# Reading a Minibinder Interface on an IS200/IS605 Family Transposase

The surface covered here is a mixed one: an exposed strand edge, flanked by nonpolar and aromatic side chains from a neighboring helix, with a histidine-bearing patch on one side and positively charged residues at the rim. It belongs to an IS200/IS605 family transposase from Arcicella, possibly one domain of it. Transposases of this kind move mobile DNA elements. The binder is a 63-residue minibinder.

Everything below, structures and outcomes alike, is computed; nothing has been measured in an assay.

Target sequence: MKENILQYCIIFCTKYKKTLLTEELHADFLNLTYRYCYENSIALLSLDIRDKHTVILEISTEIAMESPHVIITNLKAYLAGELKKNYPQLKSKTPSLWTRQHFIQTIGVRNDELMEAFVFNQKGLKD

Starting binder sequence: MQKVYLIINKEKPLSEEEVKEAIKKYGLEGFDVEVVFLDVKDKEELNKFFESAPDDAVFQKVN

Predicted complex (target, then binder):
Amino acid sequence: MKENILQYCIIFCTKYKKTLLTEELHADFLNLTYRYCYENSIALLSLDIRDKHTVILEISTEIAMESPHVIITNLKAYLAGELKKNYPQLKSKTPSLWTRQHFIQTIGVRNDELMEAFVFNQKGLKD
Amino acid sequence: MQKVYLIINKEKPLSEEEVKEAIKKYGLEGFDVEVVFLDVKDKEELNKFFESAPDDAVFQKVN
Repeated sequence: MKENILQYCIIFCTKYKKTLLTEELHADFLNLTYRYCYENSIALLSLDIRDKHTVILEISTEIAMESPHVIITNLKAYLAGELKKNYPQLKSKTPSLWTRQHFIQTIGVRNDELMEAFVFNQKGLKD
Repeated sequence: MQKVYLIINKEKPLSEEEVKEAIKKYGLEGFDVEVVFLDVKDKEELNKFFESAPDDAVFQKVN
């Protein structure tokens, strides 16, 4: 019997890099992410929230199928919906909690310079 | 259809067949995939690439 296991490092940021991911919500963020992964047969390997605006997520998928891009698109929507229920400060007149972009790499080929460039180029507070 | 930039390290380029295999391996056959070769150690090149990308682009590094 042959198993295909793929492990990804995934990065996404809050819209305008607003510092909305304050420490008070980190435990709920982790619990929600863990629940989503568990319910979708995804192993959550690590979760790191940096600078209150950047999420770095590592996951393992054990079954072929959904692209990590689909997984992350759905996870971002799930997190936005759930977090806004308990953290009214996240209810904003902007269209979304997150930028529309995300970055994925396999864990074995992680490159810090590329990750830093991605985060640097997410839209800041200017408009 | 969402645009995926498939980022390939310029110093370890993939052949057309290797790109096709990566697209299949990572489940990208249903996406609008654009292959990009970047020098992953050249900060100026990386910043210019991300700065120019559409707001809704998503990215995947393969090597």

In the starting model, the binder's strand 3 pairs with the target strand running from Gln101 to Thr106. Binder Phe59 makes backbone hydrogen bonds with target His102 and Ile104, and its ring rests on Gln101, Phe103 and Phe118. From helix 2, binder Phe50 sits among target Phe103, Leu114, Ala117, Phe118 and Asn121, while Asn47 hydrogen-bonds to Asn121. Binder Asp56 forms a salt bridge with target Arg100. On the far side, binder Tyr26 covers target Leu6 and Tyr8.

Each round applies its mutations to the baseline, the best design so far. A variant replaces the baseline only if it is predicted to be better. When two mutations arrive together, their effects cannot be separated without further evidence.

## Round 1: p.Phe50Glu + p.Ala57Pro

This round changes Phe50 on helix 2 and Ala57 in the loop before strand 3. The predicted effect is strongly negative, and the baseline stays. Phe50 fills a largely nonpolar site formed by target Phe103, Leu114, Ala117 and Phe118, whereas Ala57 only grazes Arg100, Gln101 and His102. The variant's placement is too uncertain to read new contacts. A charged Glu probably suits that nonpolar site poorly.

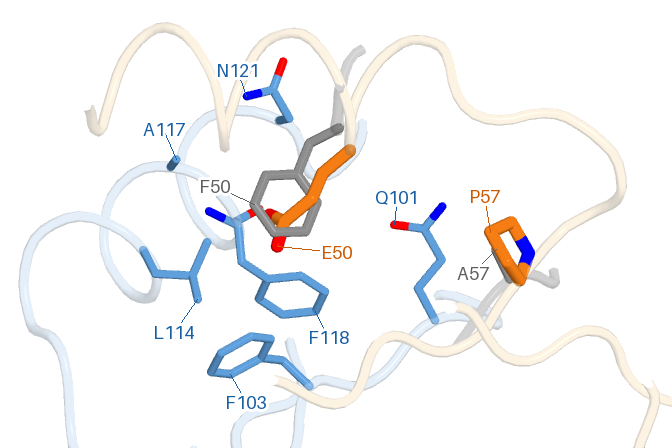
Close-up of p.Phe50Glu + p.Ala57Pro laid onto the earlier pose, with the old side chains gray, the new ones orange and target residues, including Phe103, Leu114 and Phe118, blue. Throughout, dashed lines are the polar contacts of just the one model drawn; the text goes by what most predictions agree on, which may be fewer bonds.

## Round 2: p.Gly27Leu + p.Val58Gln

Gly27 lies in the loop after helix 1, and Val58 begins strand 3. With both replaced, the design scores far below the baseline, which is kept. Val58 rests on target His69 and His102. Gln58 gains hydrogen bonds to His102 and to the backbone of Arg100 and His102, but loses His69. Leu27 finds no lasting contact. The new hydrogen bonds evidently do not compensate, perhaps because a polar side chain gives up nonpolar cover here.

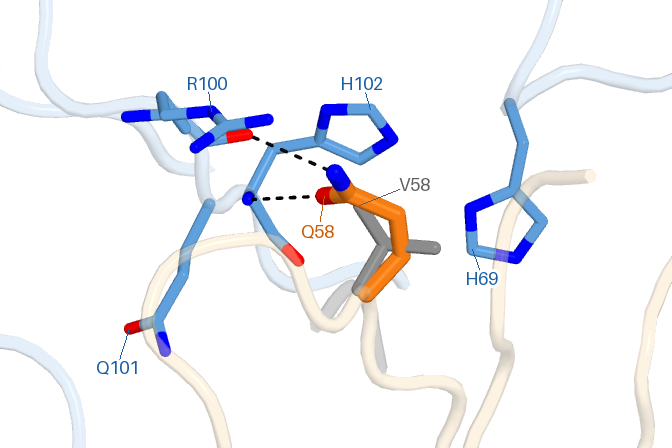
Close-up of p.Val58Gln with target His69, Arg100, Gln101 and His102.

## Round 3: p.Asn47Asp + p.Phe59Gln

Here helix 2 and strand 3 each change at one position, and the variant is predicted to bind much worse; the baseline is unchanged. Asn47 hydrogen-bonds to target Asn121, and Phe59 covers Gln101, Phe103 and Phe118. Neither replacement has a reliable modelled position, so its contacts remain unknown. A likely cost is the loss of the Phe59 ring, since Gln is polar and not aromatic.

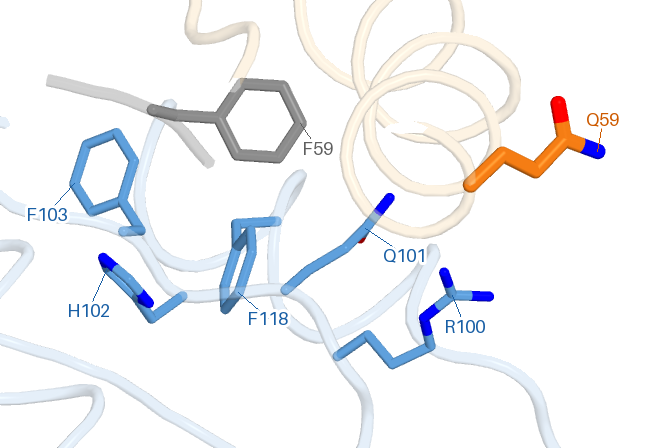
Close-up of p.Phe59Gln laid onto the earlier pose, with target Gln101, His102, Phe103 and Phe118 among the residues drawn.

## Round 4: p.Val40Lys + p.Asn63Tyr

Val40 is in a loop near helix 2, and Asn63 is the binder's last residue. Together the mutations give a variant inferior to the baseline by the score, so it is not carried forward. Val40 lightly touches target Asn111, Glu113 and Leu114; Lys40 holds none of them steadily. Tyr63 still only brushes Val109. Elsewhere, Phe50 loses Leu114 while binder Leu38 gains it. Swapping a nonpolar side chain for a charged one may weaken this edge.

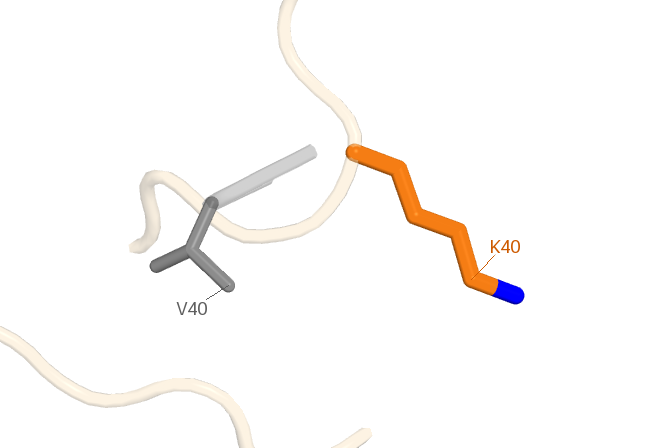
Close-up of p.Val40Lys, with the old binder laid onto the new pose and no target residue close enough to be drawn.

## Round 5: p.Val58Leu + p.Gln60His

Both mutations fall on strand 3, and the predicted effect is positive: this variant becomes the baseline. Leu58 keeps Val58's contacts with target His69 and His102 and adds Gln101. His60 keeps the hydrogen bond to His69 and the contact with Ile104, while also covering Tyr8 and His69. Larger side chains at the two positions probably cover more of the surface, though the pair does not show which matters more.

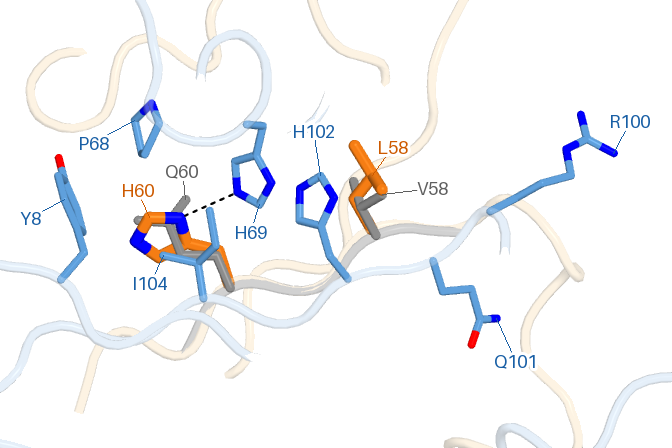
Close-up of p.Val58Leu + p.Gln60His, with target Tyr8, His69, Gln101, His102 and Ile104 among the residues drawn.

## Round 6: p.Ala57Pro + p.Leu58Val

Position 57 takes a proline while position 58 returns to valine. The variant scores below the baseline, which remains in place. Val58 still meets target His69 and His102 but no longer reaches Gln101; Pro57 keeps only a faint touch on Gln101. Phe31 also loses Val70. The smaller Val probably covers less surface, but the proline may contribute to the loss as well.

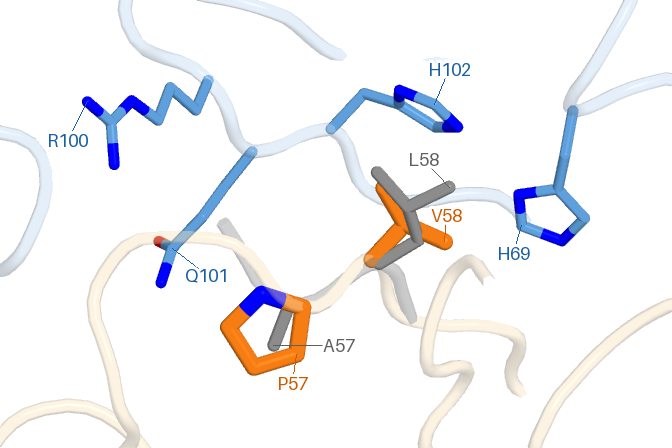
Close-up of p.Ala57Pro + p.Leu58Val with target His69, Arg100, Gln101 and His102.

## Round 7: p.Val4Ala + p.Phe59Glu

With Val4 on strand 1 and Phe59 on strand 3 both mutated, the result is predicted to be far worse than the baseline, which stands. Val4 has only a marginal contact with target His69, while Phe59 lies against Gln101, Phe103 and Phe118. The variant has no dependable pose from which to read replacements. A charged Glu in place of an aromatic ring is a plausible source of much of the loss.

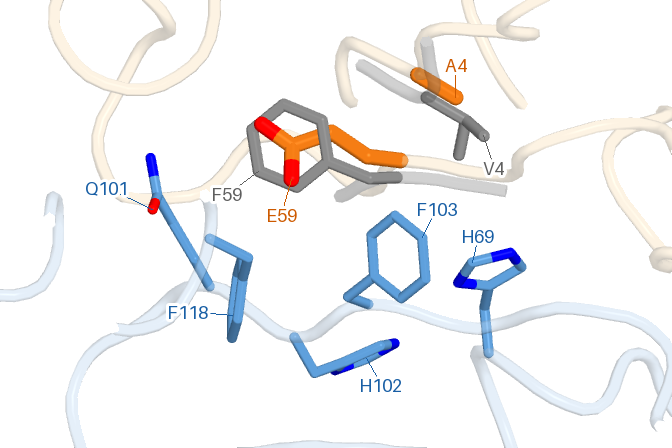
Close-up of p.Val4Ala + p.Phe59Glu laid onto the earlier pose, with target His69, Gln101, His102, Phe103 and Phe118.

## Round 8: p.Leu28Gln + p.Phe59Trp

Leu28 is in the loop after helix 1; Phe59 is the central strand 3 residue. The predicted effect is strongly negative, leaving the baseline as it was. Trp59 preserves both backbone hydrogen bonds and the contacts with target Phe103 and Phe118, but loses Gln101. Gln28 gives up Leu28's light touch on Ser67 and His69. Further away, Tyr26 loses Leu6 and Tyr8. Trp may simply be too large for the site.

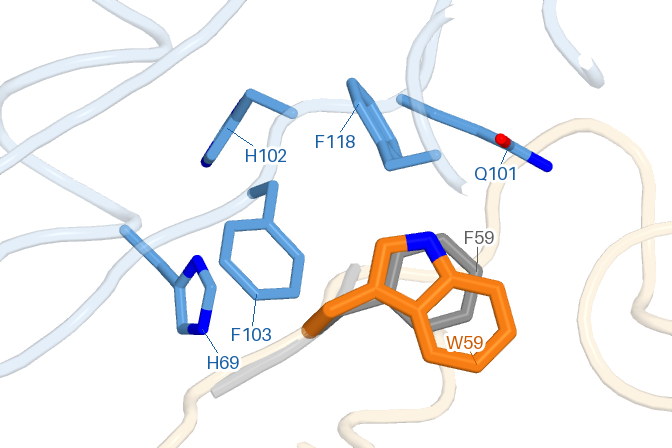
Close-up of p.Phe59Trp with target His69, Gln101, His102, Phe103 and Phe118.

## Round 9: p.Asp56Leu + p.Phe59Leu

One mutation removes a loop acid, the other the strand 3 aromatic, and the variant is far inferior by the score. The baseline is retained. Asp56 pairs with target Arg100; Leu56 moves to His69 and His102 instead. Leu59 keeps Phe103 but loses Phe118, along with the backbone hydrogen bond to His102. Losing the charge pairing with Arg100 is one likely cost, although the change at 59 cannot be discounted.

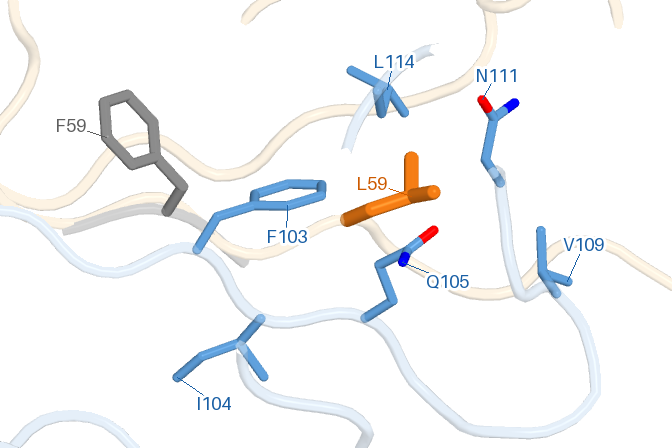
Close-up of p.Phe59Leu, with the old binder laid onto the new pose and target Phe103, Ile104, Gln105 and Leu114 among the residues drawn.

## Round 10: p.Val4Gly + p.Glu51Asp

Strand 1 loses a side chain and helix 2 swaps one acid for a shorter one. This variant is predicted to bind worse than the baseline and is set aside. Gly4 no longer has Val4's slight contact with target His69. Asp51 grazes Asn121, as Glu51 does, and also Lys126. Nearby, Phe31 loses Val70 and Leu58 loses Gln101. These small shifts do not clearly explain the result.

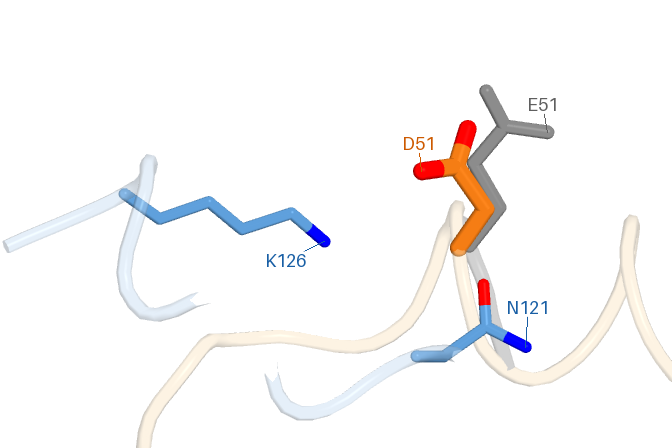
Close-up of p.Glu51Asp with target Asn121 and Lys126.

## Round 11: p.Phe50Tyr + p.Ala57Arg

Phe50 gains a hydroxyl group and Ala57 becomes a long, charged residue. By the score, the variant falls far short of the baseline, which is kept. Tyr50 leaves Phe50's whole set of target contacts and instead lies against His69, a sign that the binder sits differently. Arg57 makes no stable contact. The added polarity of Tyr may be unwelcome in the nonpolar site, but Arg57 could also disturb the pose.

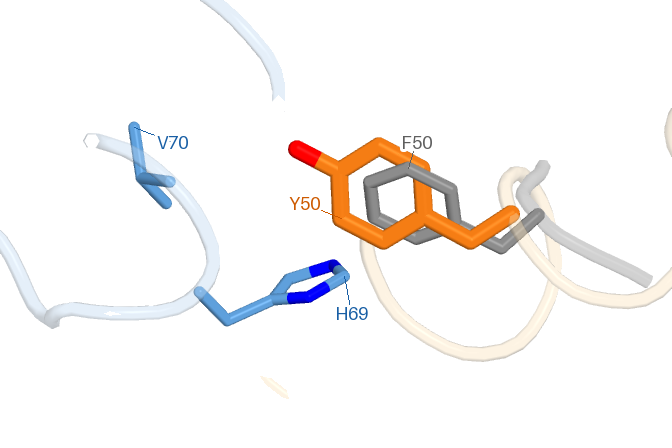
Close-up of p.Phe50Tyr, with the old binder laid onto the new pose and target His69 and Val70 drawn.

## Round 12: p.Tyr26Leu + p.Asp56Phe

The mutations sit on helix 1 and in the loop before strand 3. The variant is predicted to bind much worse, so the baseline does not change. Tyr26 covers target Leu6 and Tyr8 and hydrogen-bonds to Thr106; Leu26 retains only Tyr8. Phe56 exchanges the Arg100 salt bridge for contacts with His69 and His102, and Leu58 loses His69 and Gln101. Removing polar and charged partners together probably hurts, in unknown proportions.

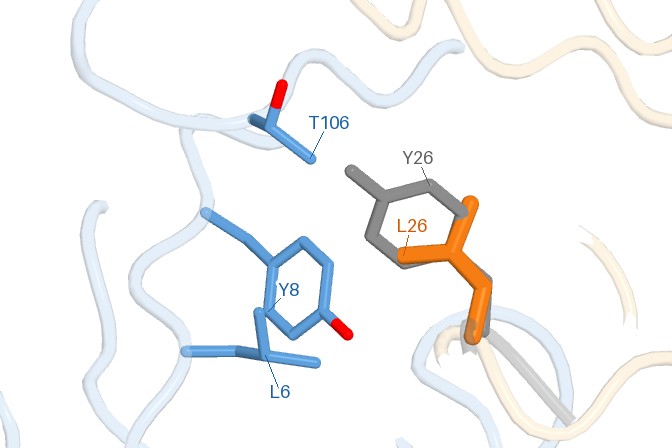
Close-up of p.Tyr26Leu with target Leu6, Tyr8 and Thr106.

## Round 13: p.Asn47Leu + p.Asp56Val

Two polar binder residues become nonpolar, and the predicted effect is strongly negative; the baseline holds. Leu47 trades the hydrogen bond with target Asn121 for contacts with Ala117 and Phe120. Val56 loses the salt bridge to Arg100 and touches His69 and His102. The whole pose shifts, and Leu58 loses His69 and Gln101. The new nonpolar contacts apparently do not repay the lost polar ones.

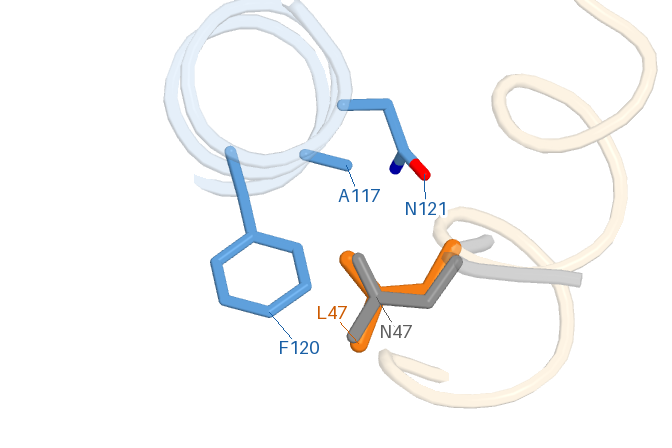
Close-up of p.Asn47Leu with target Ala117, Phe120 and Asn121.

## Round 14: p.Leu58Ile + p.Lys61Phe

Both mutations are on strand 3, and the predicted effect is neutral: the variant scores about level with the baseline and does not replace it. Ile58 keeps target His69 and His102 but loses Gln101. Phe61 keeps Lys61's contacts with Phe103, Gln105, Asn111 and Leu114, adds Val109, and gives up the side-chain hydrogen bond to Val109's backbone. A gain at one position may offset a loss at the other, but the pair cannot show this.

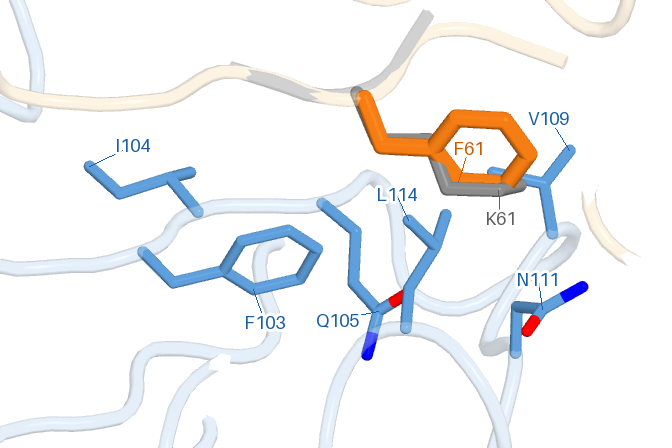
Close-up of p.Lys61Phe, with target Phe103, Gln105, Val109, Asn111 and Leu114 among the residues drawn.

## Round 15: p.Phe50Trp + p.Leu58His

A larger aromatic enters helix 2 while strand 3 receives a histidine. The variant scores far below the baseline, which is retained. Phe50 touches target Phe103, Leu114, Ala117, Phe118 and Asn121; Leu58 covers His69, Gln101 and His102. The model gives no trustworthy position for either replacement. Trp's extra bulk may not fit where Phe does, though His58 could be equally responsible.

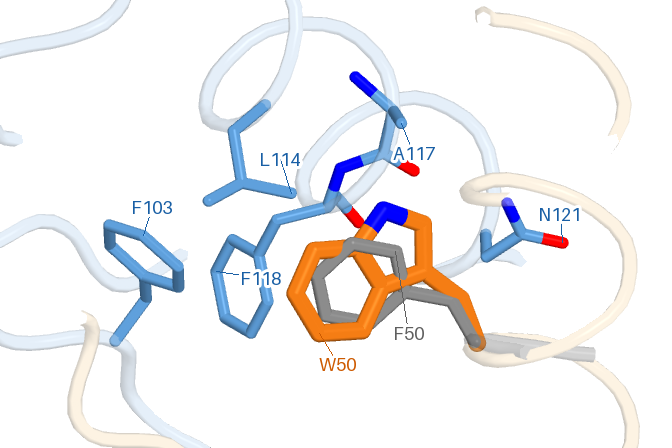
Close-up of p.Phe50Trp laid onto the earlier pose, with target Phe103, Leu114, Ala117, Phe118 and Asn121.

## Round 16: p.Phe59Ile + p.Val62Pro

These mutations alter strand 3 and the loop just beyond it. The result is far inferior to the baseline by the score and is not adopted. Ile59 keeps both backbone hydrogen bonds and the contacts with target Phe103 and Phe118, but loses Gln101. Pro62 shifts its faint contact from Val109 to Thr106, and Lys61 loses its hydrogen bond to Val109's backbone. The missing aromatic ring at 59 is a plausible part of the cost.

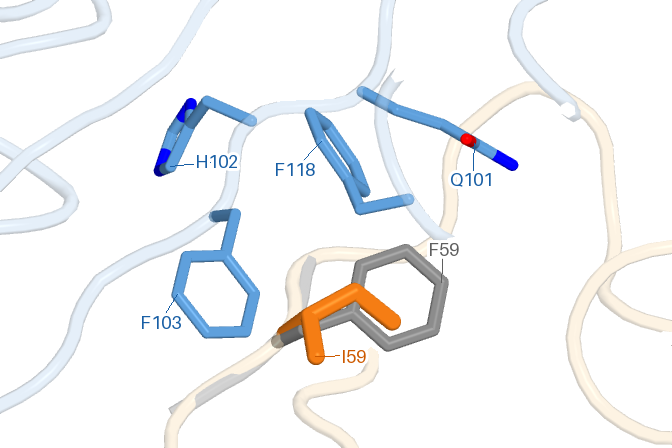
Close-up of p.Phe59Ile with target Gln101, His102, Phe103 and Phe118.

## Round 17: p.Ala53Leu + p.Asp56Glu

Both mutations lie in the loop between helix 2 and strand 3, and the variant is predicted to bind worse than the baseline, which persists. Leu53 brushes target Gln101 just as Ala53 does. Glu56 still lies against Arg100, but the salt bridge is no longer seen. Since the charge is unchanged, the longer side chain may be what suits this position less well.

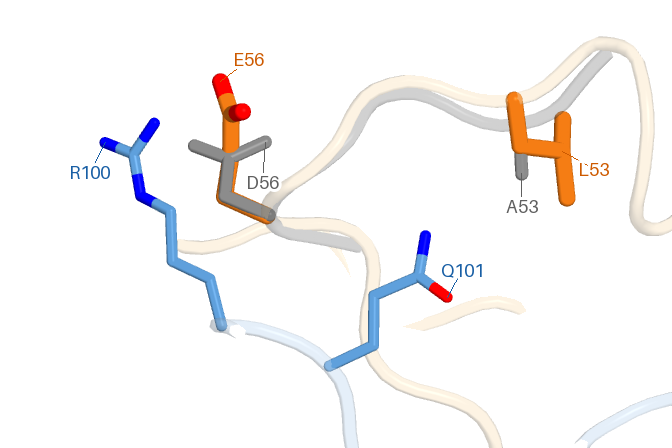
Close-up of p.Ala53Leu + p.Asp56Glu with target Arg100 and Gln101.

## Round 18: p.Phe59Leu + p.His60Tyr

Neighboring strand 3 residues change together, and the predicted effect is strongly negative. The baseline is kept. Phe59 covers target Gln101, Phe103 and Phe118, while His60 touches Tyr8, His69 and Ile104 and hydrogen-bonds to His69. The variant's pose is too unsure to say what replaces these contacts. Leu59 again lacks the aromatic ring, a probable cost; the share due to Tyr60 is unknown.

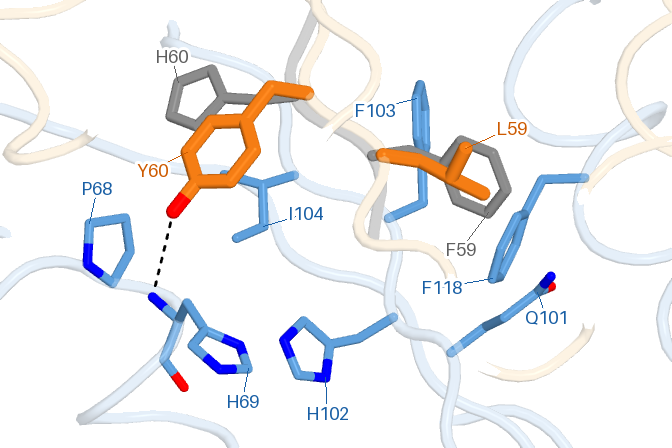
Close-up of p.Phe59Leu + p.His60Tyr, with target His69, Gln101, Phe103, Ile104 and Phe118 among the residues drawn.

## Round 19: p.Glu51Lys + p.Lys61Tyr

Helix 2 exchanges an acid for a base, and strand 3 exchanges a base for an aromatic. The variant is superior to the baseline by the score and takes its place. Tyr61 keeps the backbone hydrogen bond with target Ile104 and the contacts with Phe103, Gln105, Asn111 and Leu114, adding Val109. It loses Lys61's hydrogen bond to Val109's backbone. Lys51 only skims Asn121 and Lys123. The aromatic ring probably suits this mostly nonpolar stretch, but Lys51's share is unresolved.

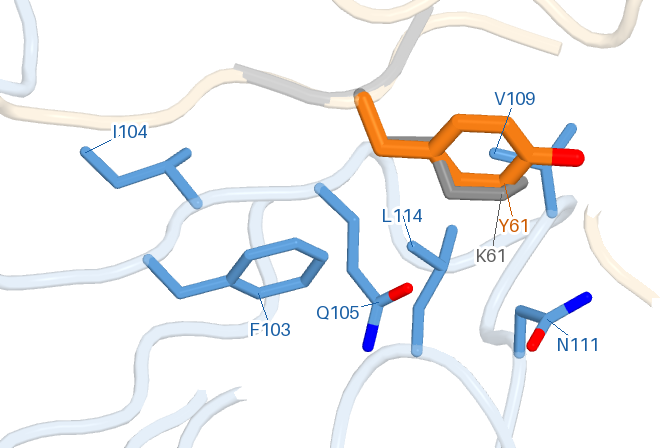
Close-up of p.Lys61Tyr, with target Phe103, Gln105, Val109, Asn111 and Leu114 among the residues drawn.

## The final design

The round 19 variant is the overall best, and it is predicted to bind far better than the starting design. It carries p.Glu51Lys + p.Val58Leu + p.Gln60His + p.Lys61Tyr.

Final binder sequence: MQKVYLIINKEKPLSEEEVKEAIKKYGLEGFDVEVVFLDVKDKEELNKFFKSAPDDALFHYVN

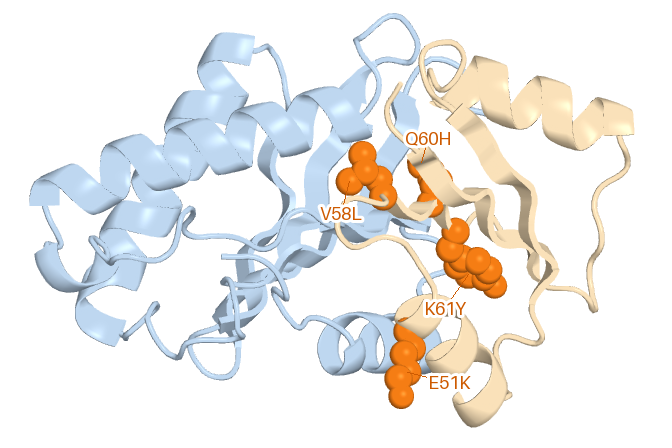
The whole final complex, with the target pale blue, the binder pale orange and the side chains that differ from the start shown as orange spheres.

## What this target wants from a binder

The predictions favor a Phe at binder positions 50 and 59, which together cover target Phe103 and Phe118. At 50, Glu, Tyr and Trp all accompany large predicted losses; at 59, so do Gln, Glu, Trp, Leu and Ile. Every one of these came with a second mutation, but the pattern is consistent. Keeping some contacts, or even the strand's backbone hydrogen bonds, does not rescue the replacements at 59.

Along the rest of strand 3, the predictions favor a nonpolar side chain at 58, with Leu in the best design; Gln and His appear only in variants with large losses. His at 60 suits the patch around target Tyr8 and His69. At 61, an aromatic side chain looks acceptable and perhaps helpful beside target Phe103 and Leu114, with Tyr in the best design.

Polar positions matter too. Asp56 is best left facing target Arg100: nonpolar replacements accompany large losses, and even Glu accompanies a smaller one. Asn47, opposite target Asn121, and Tyr26, near target Leu6, Tyr8 and Thr106, also look worth keeping, though they were changed only alongside other sensitive positions. The value of Lys51 remains open.

What to avoid, then, is charge or added bulk at position 50, loss of the Phe at 59, and nonpolar side chains facing Arg100. A new contact alone is weak evidence of improvement: several variants gain contacts and are still predicted to bind much worse.